The target is a bacterial arginine repressor.

Target sequence: MEEHTRLRKNERQQHVLNIVSAGNVGSQDQIVEMLAKHGFAATQASVSRDLDELEITKVNGRYVRVANAAAGMPYGNIFIGTAGDSLTVVKCGAGLASALAVKIDAANLDGIVGTIAGDDTIFIAVTGKSVQKRVNRGLRELFDV

Starting minibinder: SNHRREIREAMQEIAELAEKLSEKEQKPFHKLLIKAFREISKLLRIRRESGDEEVSEKVLAQIEGLFRELIREIREIKRRDRESQ

The predicted pose of the binder on its target:
Amino acid sequence: MEEHTRLRKNERQQHVLNIVSAGNVGSQDQIVEMLAKHGFAATQASVSRDLDELEITKVNGRYVRVANAAAGMPYGNIFIGTAGDSLTVVKCGAGLASALAVKIDAANLDGIVGTIAGDDTIFIAVTGKSVQKRVNRGLRELFDV
Amino acid sequence: SNHRREIREAMQEIAELAEKLSEKEQKPFHKLLIKAFREISKLLRIRRESGDEEVSEKVLAQIEGLFRELIREIREIKRRDRESQ
């Protein structure tokens, strides 16, 4: 039972990738509908988890995989700036902030107190100006900007 | 229904206000920022784990409200600093 469920999850996720690659969907409900047409019963919650696990995000109304986007400059134009001594501001392409924040968190840059991803903007809280300078340098190295 | 736009605009306003903070205002701003980050991060996690578009919109409305509250609090720091000068 559980082994069959895991195999069906893997097959469902492969179909999610195929649907996204075709580029004909712009919402999770549309992915659910396409999965149903291919014989996969899925909920919106299941699709949301599949997208997270596959590292797929939405860019300009289209779903893209973060790994593929990274190979092709995936985050749009990245700008790293300051707003006072405690806040670093990162701008990116619309819809990409969540994916970018995952990459920032994975880098484990020393001195980040917290991150908040909006749609095209990430706020990064730091403790002061010297820490901010080090964090900003790390961010520029991380994104080659 | 336009919560994403409102959040983007609020984040831009917060950045503009924070850029204008004086040296004395930095520490109180940092405390406000950490409090807001804690609350907004919880909501962002709920939105991510839910997968329900209706829940996602409701959570975005709450996040917008928290950003708007942060804007008001930053302005209060600046008002109090002017009065103490």
């Amino acid at each position: 039972m559980e082994e069959h469920t895991r195999l069906r999850k893997n097959e469902r996720q492969q179909h999610v990738l195929n649907i996204v690659s075709a580029g004909n969907v712009g919402s999770q409900d549309q992915i659910v509908e396409m999965l149903a047409k291919h014989g996969f019963a899925a909920t919106q919650a299941s699709v949301s988890r599949d997208l997270d696990e596959l590292e797929i995000t939405k860019v300009n109304g289209r779903y893209v995989r973060v790994a593929n986007a990274a190979a092709g400059m995936p985050y749009g134009n990245i700008f790293i700036g300051t707003a006072g001594d405690s806040l670093t501001v990162v701008k990116c392409g619309a819809g990409l902030a969540s994916a970018l924040a995952v990459k920032i968190d994975a880098a484990n840059l020393d001195g980040i107190v917290g991150t908040i991803a909006g749609d095209d903007t990430i706020f990064i809280a730091v403790t002061g100006k010297s820490v901010q300078k080090r964090v900003n340098r790390g961010l520029r190295e991380l994104f080659d900007v | 229904s336009n919560h994403r736009r409102e959040i983007r605009e609020a984040m831009q306003e917060i950045a503009e206000l924070a850029e204008k903070l004086s040296e004395k205002e930095q520490k109180p701003f940092h405390k406000l920022l950490i409090k807001a980050f804690r609350e907004i991060s919880k909501l962002l996690r709920i939105r991510r784990e839910s997968g329900d578009e209706e829940v996602s919109e409701k959570v975005l409305a709450q996040i917008e409200g928290l950003f708007r509250e942060l804007i008001r609090e930053i302005r209060e720091i600046k008002r109090r600093d002017r009065e103490s000068q």

All structures and binding effects here come from computation, and none has been measured in a lab.

The first candidate is R48→V, in the binder's helix 2, and it presumably makes a poorer binder than the starting design. Neither arginine nor valine holds a steady contact with the target here, so the contacts don't explain the drop. The starting design remains the running best.

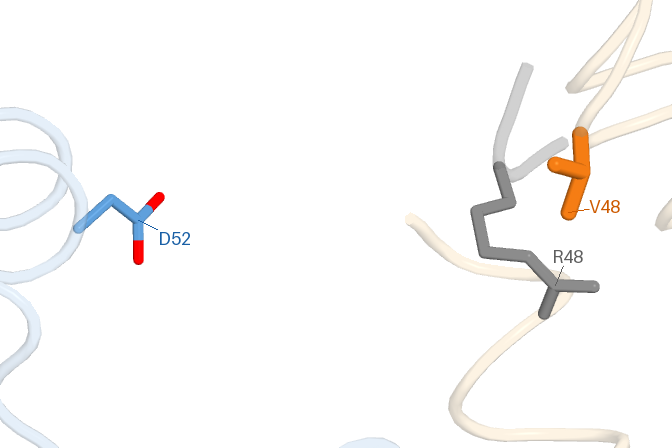
R48→V near target D52, with the old side chain in gray, the new one in orange and target residues in blue. In every panel, a dashed line is a polar contact in that particular model; some don't hold up in repeat predictions, and the text doesn't count them.

Under I14→L, A36→P, F37→Y and S41→Y together, the interface is predicted to become much weaker, and the binder can no longer be placed reliably. Before the change, I14 rests on target F123, F37 covers the strand surface around target I116 and F123, S41 grazes that surface, and A36 makes no lasting contact. A mid-helix proline is a natural suspect because it breaks backbone hydrogen bonding, but no mutation is isolated.

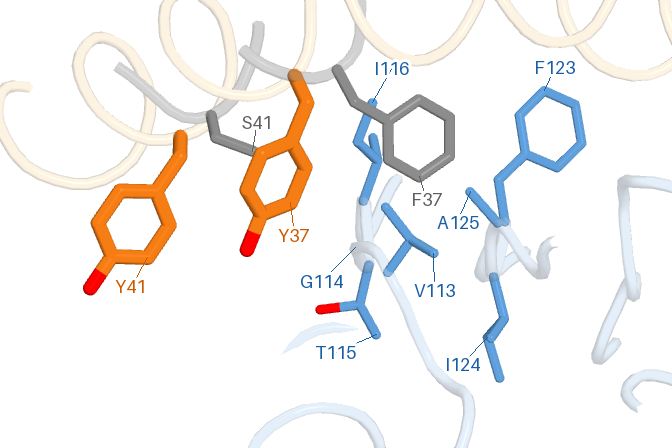
F37→Y and S41→Y overlaid on the earlier pose, by target V113–I116 and F123–A125.

With E19→D, Q26→M, F29→I and F37→L, modelled engagement of the target wanes sharply. Again no convincing binding mode emerges. Methionine cannot replace Q26's hydrogen bond to the target's D85 backbone, and both phenylalanines that touched target L87 shrink, while E19 was only marginally involved. The losses may add up, but they can't be separated here.

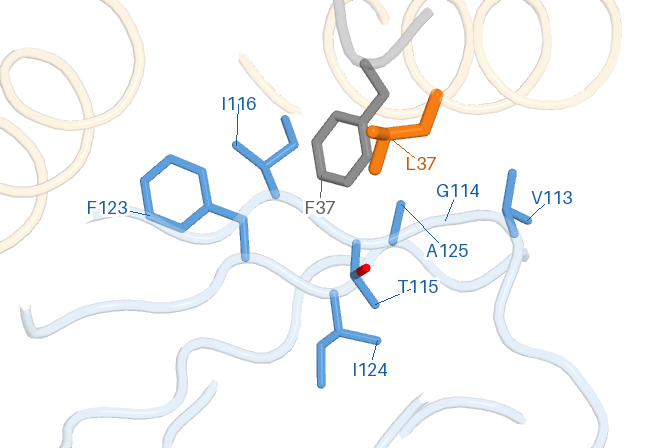
F37→L beside target V113–I116 and F123–A125.

L33→R: a far worse binder, by prediction. The helix 2 leucine sits against target S86, L87 and A125, and with arginine there is no dependable pose. A long, charged side chain probably can't be accommodated in this largely nonpolar spot.

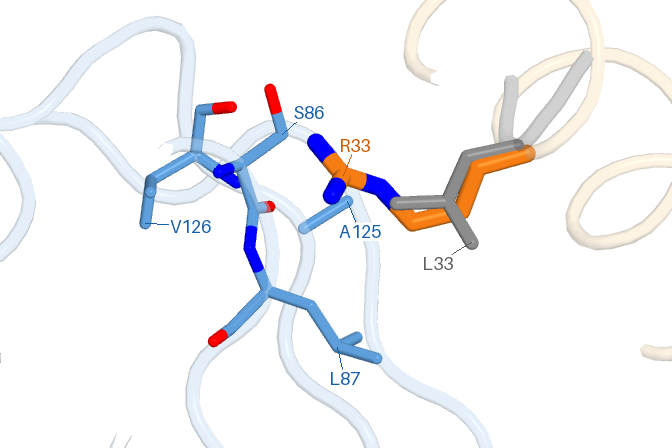
L33→R overlaid on the earlier pose, near target S86, L87, A125 and V126.

M11→F, in helix 1, presumably leaves the binder far inferior to the running best. Methionine lies across target G118, T121 and F123, whereas the variant's placement is uncertain. Both residues are hydrophobic, so shape is the likely problem: a flexible chain can settle where a rigid ring may not.

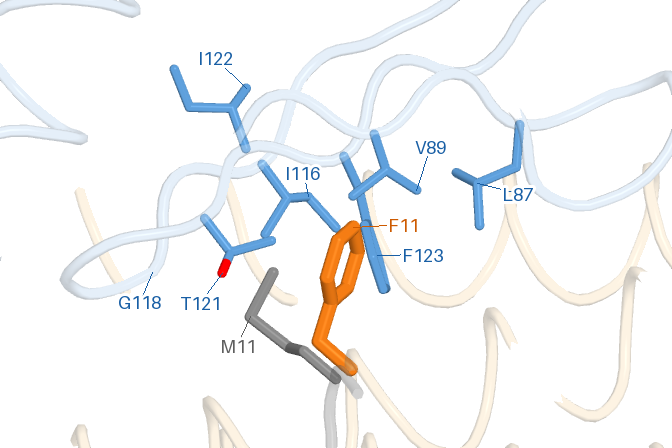
M11→F overlaid on the earlier pose, with target G118, T121 and F123 among its neighbours.

Under Q26→E, expect a weaker interface. Glutamate keeps the hydrogen bond from this helix 2 position to the target's D85 backbone, but puts a negative charge beside that aspartate, and repulsion plausibly follows. Binder F29 also loses target L87, although binder Q12 gains a hydrogen bond to target K91.

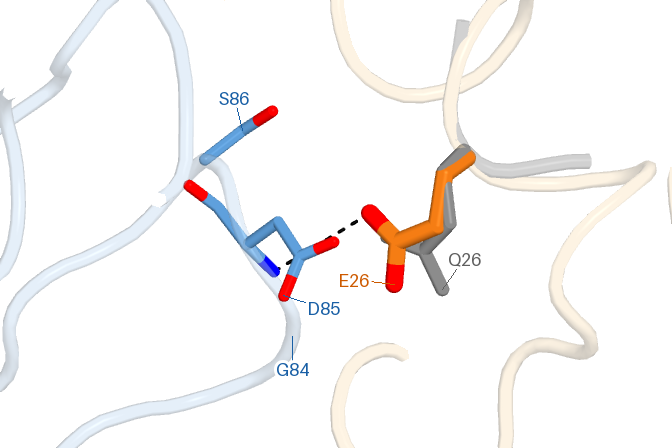
Q26→E next to target G84, D85 and S86.

Predicted engagement by the L33→V variant intensifies, making it the running best. Valine reaches the same target residues as leucine: S86, L87 and A125. Elsewhere, binder M11 picks up target I122 and binder I63 picks up I116, while binder R8 loses its salt bridge to target D119. The smaller side chain may let the helices settle more snugly.

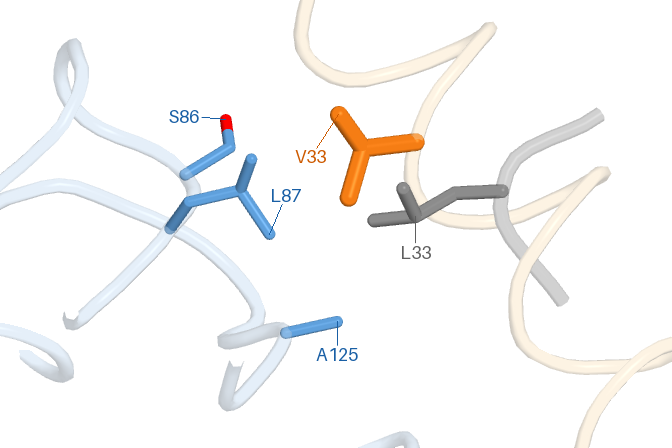
L33→V against target S86, L87 and A125.

Q26→N: a much worse binder in the prediction. Asparagine still touches target D85 and hydrogen bonds to its backbone, and the only loss is binder I63's contact with target I116. A shorter side chain might have to pull the binder out of position to make that bond, but the contacts hardly account for so large a drop.

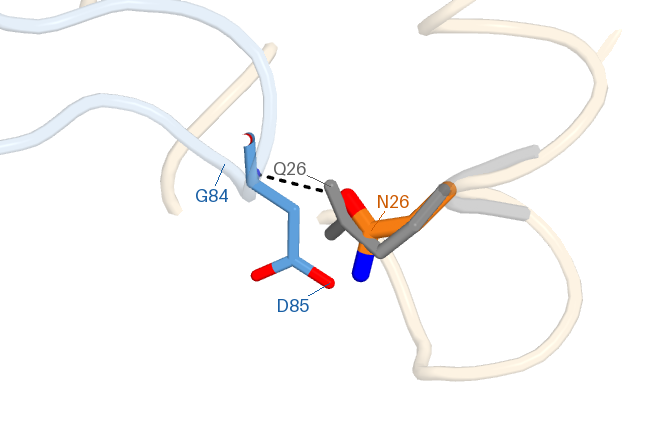
Q26→N by target G84 and D85, with the old binder overlaid on the new pose.

As a binder, the F67→Q variant presumably falls far below the running best. F67 reaches from helix 3 to target I116 and F123, and with glutamine the complex has no trustworthy arrangement. A polar amide is probably a poor cover for those greasy residues, and the binder's own core may suffer too.

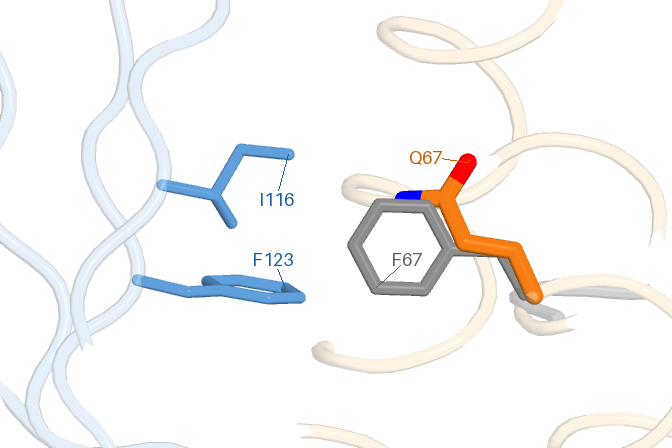
F67→Q overlaid on the earlier pose, facing target I116 and F123.

Under V33→N, the computed interface becomes weaker. Asparagine adds hydrogen bonding to target S86, including its backbone, and keeps L87, but gives up A125. Taken with the arginine result, this suggests that nonpolar fit matters more at position 33 than extra polar bonds.

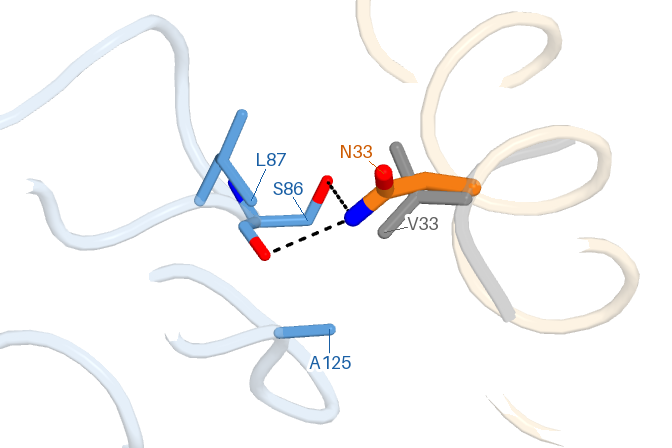
V33→N among target S86, L87 and A125.

With I34→L in helix 2, predicted engagement persists about unchanged, so I34 stays. Either isomer leans on target V113. Small shifts elsewhere seem to cancel: binder F37 gains target I124, for example, while binder A15 loses F123.

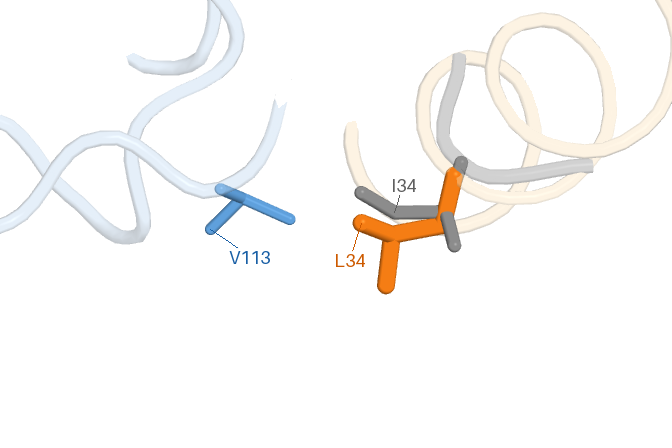
I34→L at target V113, with the old binder overlaid on the new pose.

I14→L, F29→Y, F37→M and R38→F: a far worse predicted binder. L14 still meets target F123, and position 38 only brushes target V113 either way. Y29 gains a hydrogen bond to the target's A83 backbone but leaves L87, and M37 lacks the old ring's contacts with target L87 and F123. Uncovering these hydrophobic residues could be the cost, though no single mutation can be blamed.

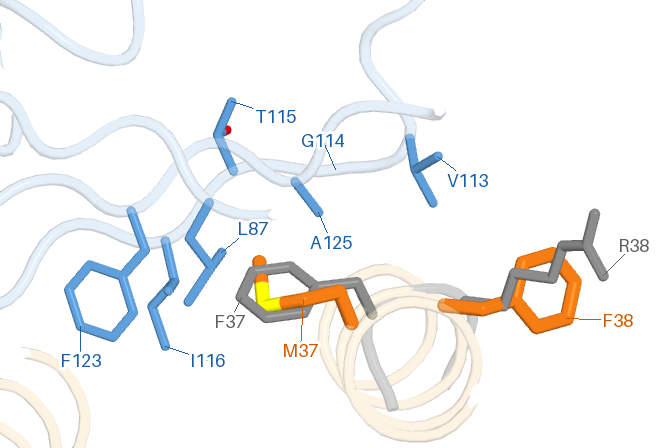
F37→M and R38→F near target L87, V113–I116, F123 and A125.

H30→L presumably makes the binder superior to the running best, and it is carried forward with V33. In helix 2, histidine hydrogen bonds to target S86 and the T127 backbone, while leucine simply nestles against V126 and T127. Nonpolar contact may suit this loop better, since a partly buried polar group must pay for shedding water. A new salt bridge from binder R4 to target D119 could also contribute.

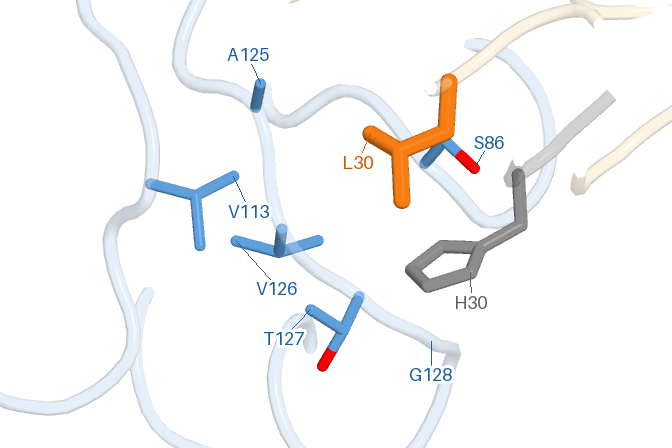
H30→L near target S86, V113 and A125–G128.

Under F37→L alone, the modelled interface is neither stronger nor weaker, and F37 is retained. Leucine holds target G114, T115 and I116 but no longer reaches F123 or A125. New contacts, including binder V33 with target L87 and binder R48 with target D52, may compensate. The aromatic ring is evidently dispensable in this background.

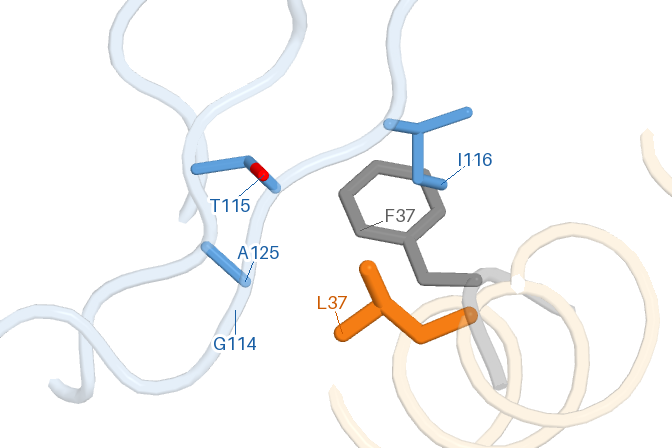
F37→L by target G114–I116 and A125, with the old binder overlaid on the new pose.

With A15→I, L44→S, R45→K and L70→F, engagement is predicted to intensify, and all four enter the running best. In helix 1, A15 touched only target F123, while isoleucine also reaches A83 and V89. In helix 2, S44 keeps leucine's contact with target I116 and adds a hydrogen bond to the A117 backbone. K45 only skims target D105, and position 70 stays off the interface. Fuller packing at 15 and the new bond at 44 are both plausible contributors, but neither is tested alone.

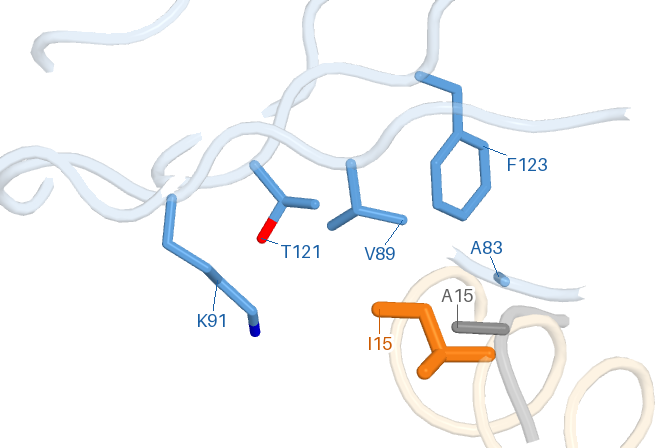
A15→I with target A83, V89, K91, T121 and F123.

F37→Y: essentially no change in predicted binding, so phenylalanine stays. Tyrosine lies over target G114, T115 and I116 and lets go of L87, F123 and A125. As with leucine, covering the stretch around I116 appears to be enough.

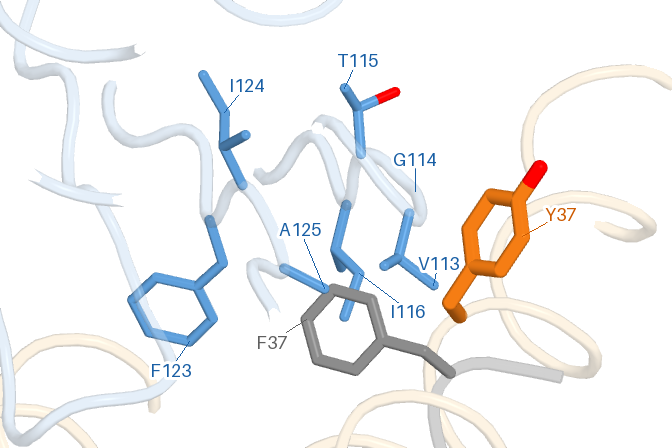
F37→Y over target V113–I116 and F123–A125.

E19→N, V55→R, I71→V and K78→I presumably leave the binder on par with the running best, and they are not kept. In helix 1, N19 hydrogen bonds to the backbone of target T82 and G84, which glutamate only grazed. The other three sit in helix 3 with no stable target contact before or after. The added bonds bring no net benefit in this combination.

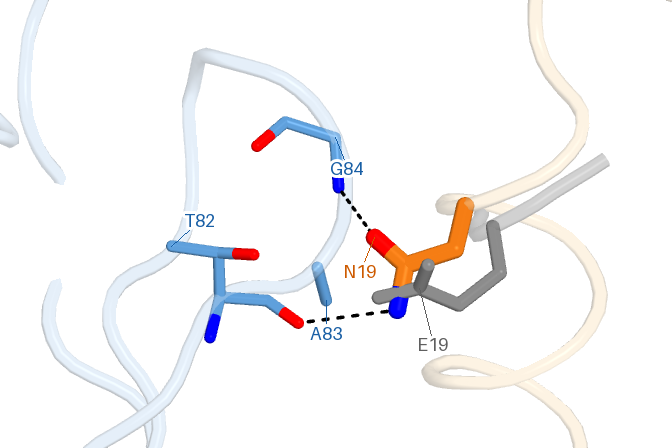
E19→N beside target T82, A83 and G84.

Under R8→L, A18→Q, R47→E and F67→M, the interface is expected to weaken. L8 keeps target D120 but cannot form the salt bridge to D119. E47 loses arginine's hydrogen bonds to target S98 and the backbone of A117 and G118, and M67 drops away from target I116 and F123. Q18 gains a hydrogen bond to the target's G84 backbone, apparently too little to offset the rest, though the individual costs are unknown.

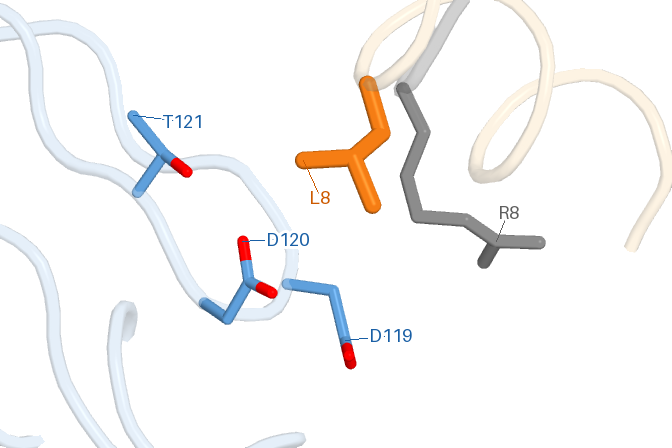
R8→L near target D119, D120 and T121, with the old binder overlaid on the new pose.

The overall best design carries A15→I, H30→L, L33→V, L44→S, R45→K and L70→F. It is predicted to bind far better than the starting design, with a confidently modelled interface.

Final sequence: SNHRREIREAMQEIIELAEKLSEKEQKPFLKLVIKAFREISKLSKIRRESGDEEVSEKVLAQIEGLFREFIREIREIKRRDRESQ

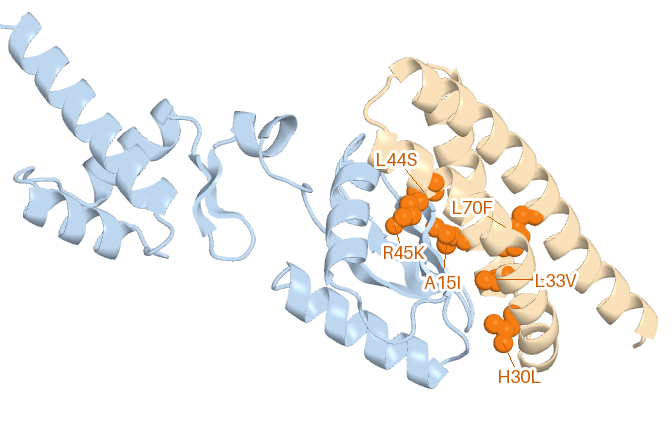
The final complex, with the target in pale blue, the binder in pale orange and the side chains changed from the start as orange spheres.

The predictions favor a well-fitted hydrophobic face over the target's strands, especially L87, I116, F123 and A125. On the binder, that means flexible methionine at 11, aliphatic residues at 14 and 15, phenylalanine at 29 and 67, leucine at 30 and compact valine at 33. Position 37 covers a broad area but accepts phenylalanine, leucine or tyrosine, and 34 takes isoleucine or leucine.

Around that face, they favor glutamine at 26 for the target's D85 backbone. The best design also pairs binder R8 with target D119, Q12 with K91, S44 with the A117 backbone, R47 with S98 and nearby backbone, and R48 with D105, although most of these pairings are never tested singly.

The changes to avoid, by these predictions, are a rigid ring at 11, a charged or polar residue at 33, glutamine at 67, valine at 48, and an acidic or shorter side chain at 26. An added hydrogen bond is unlikely to help if it costs nonpolar fit.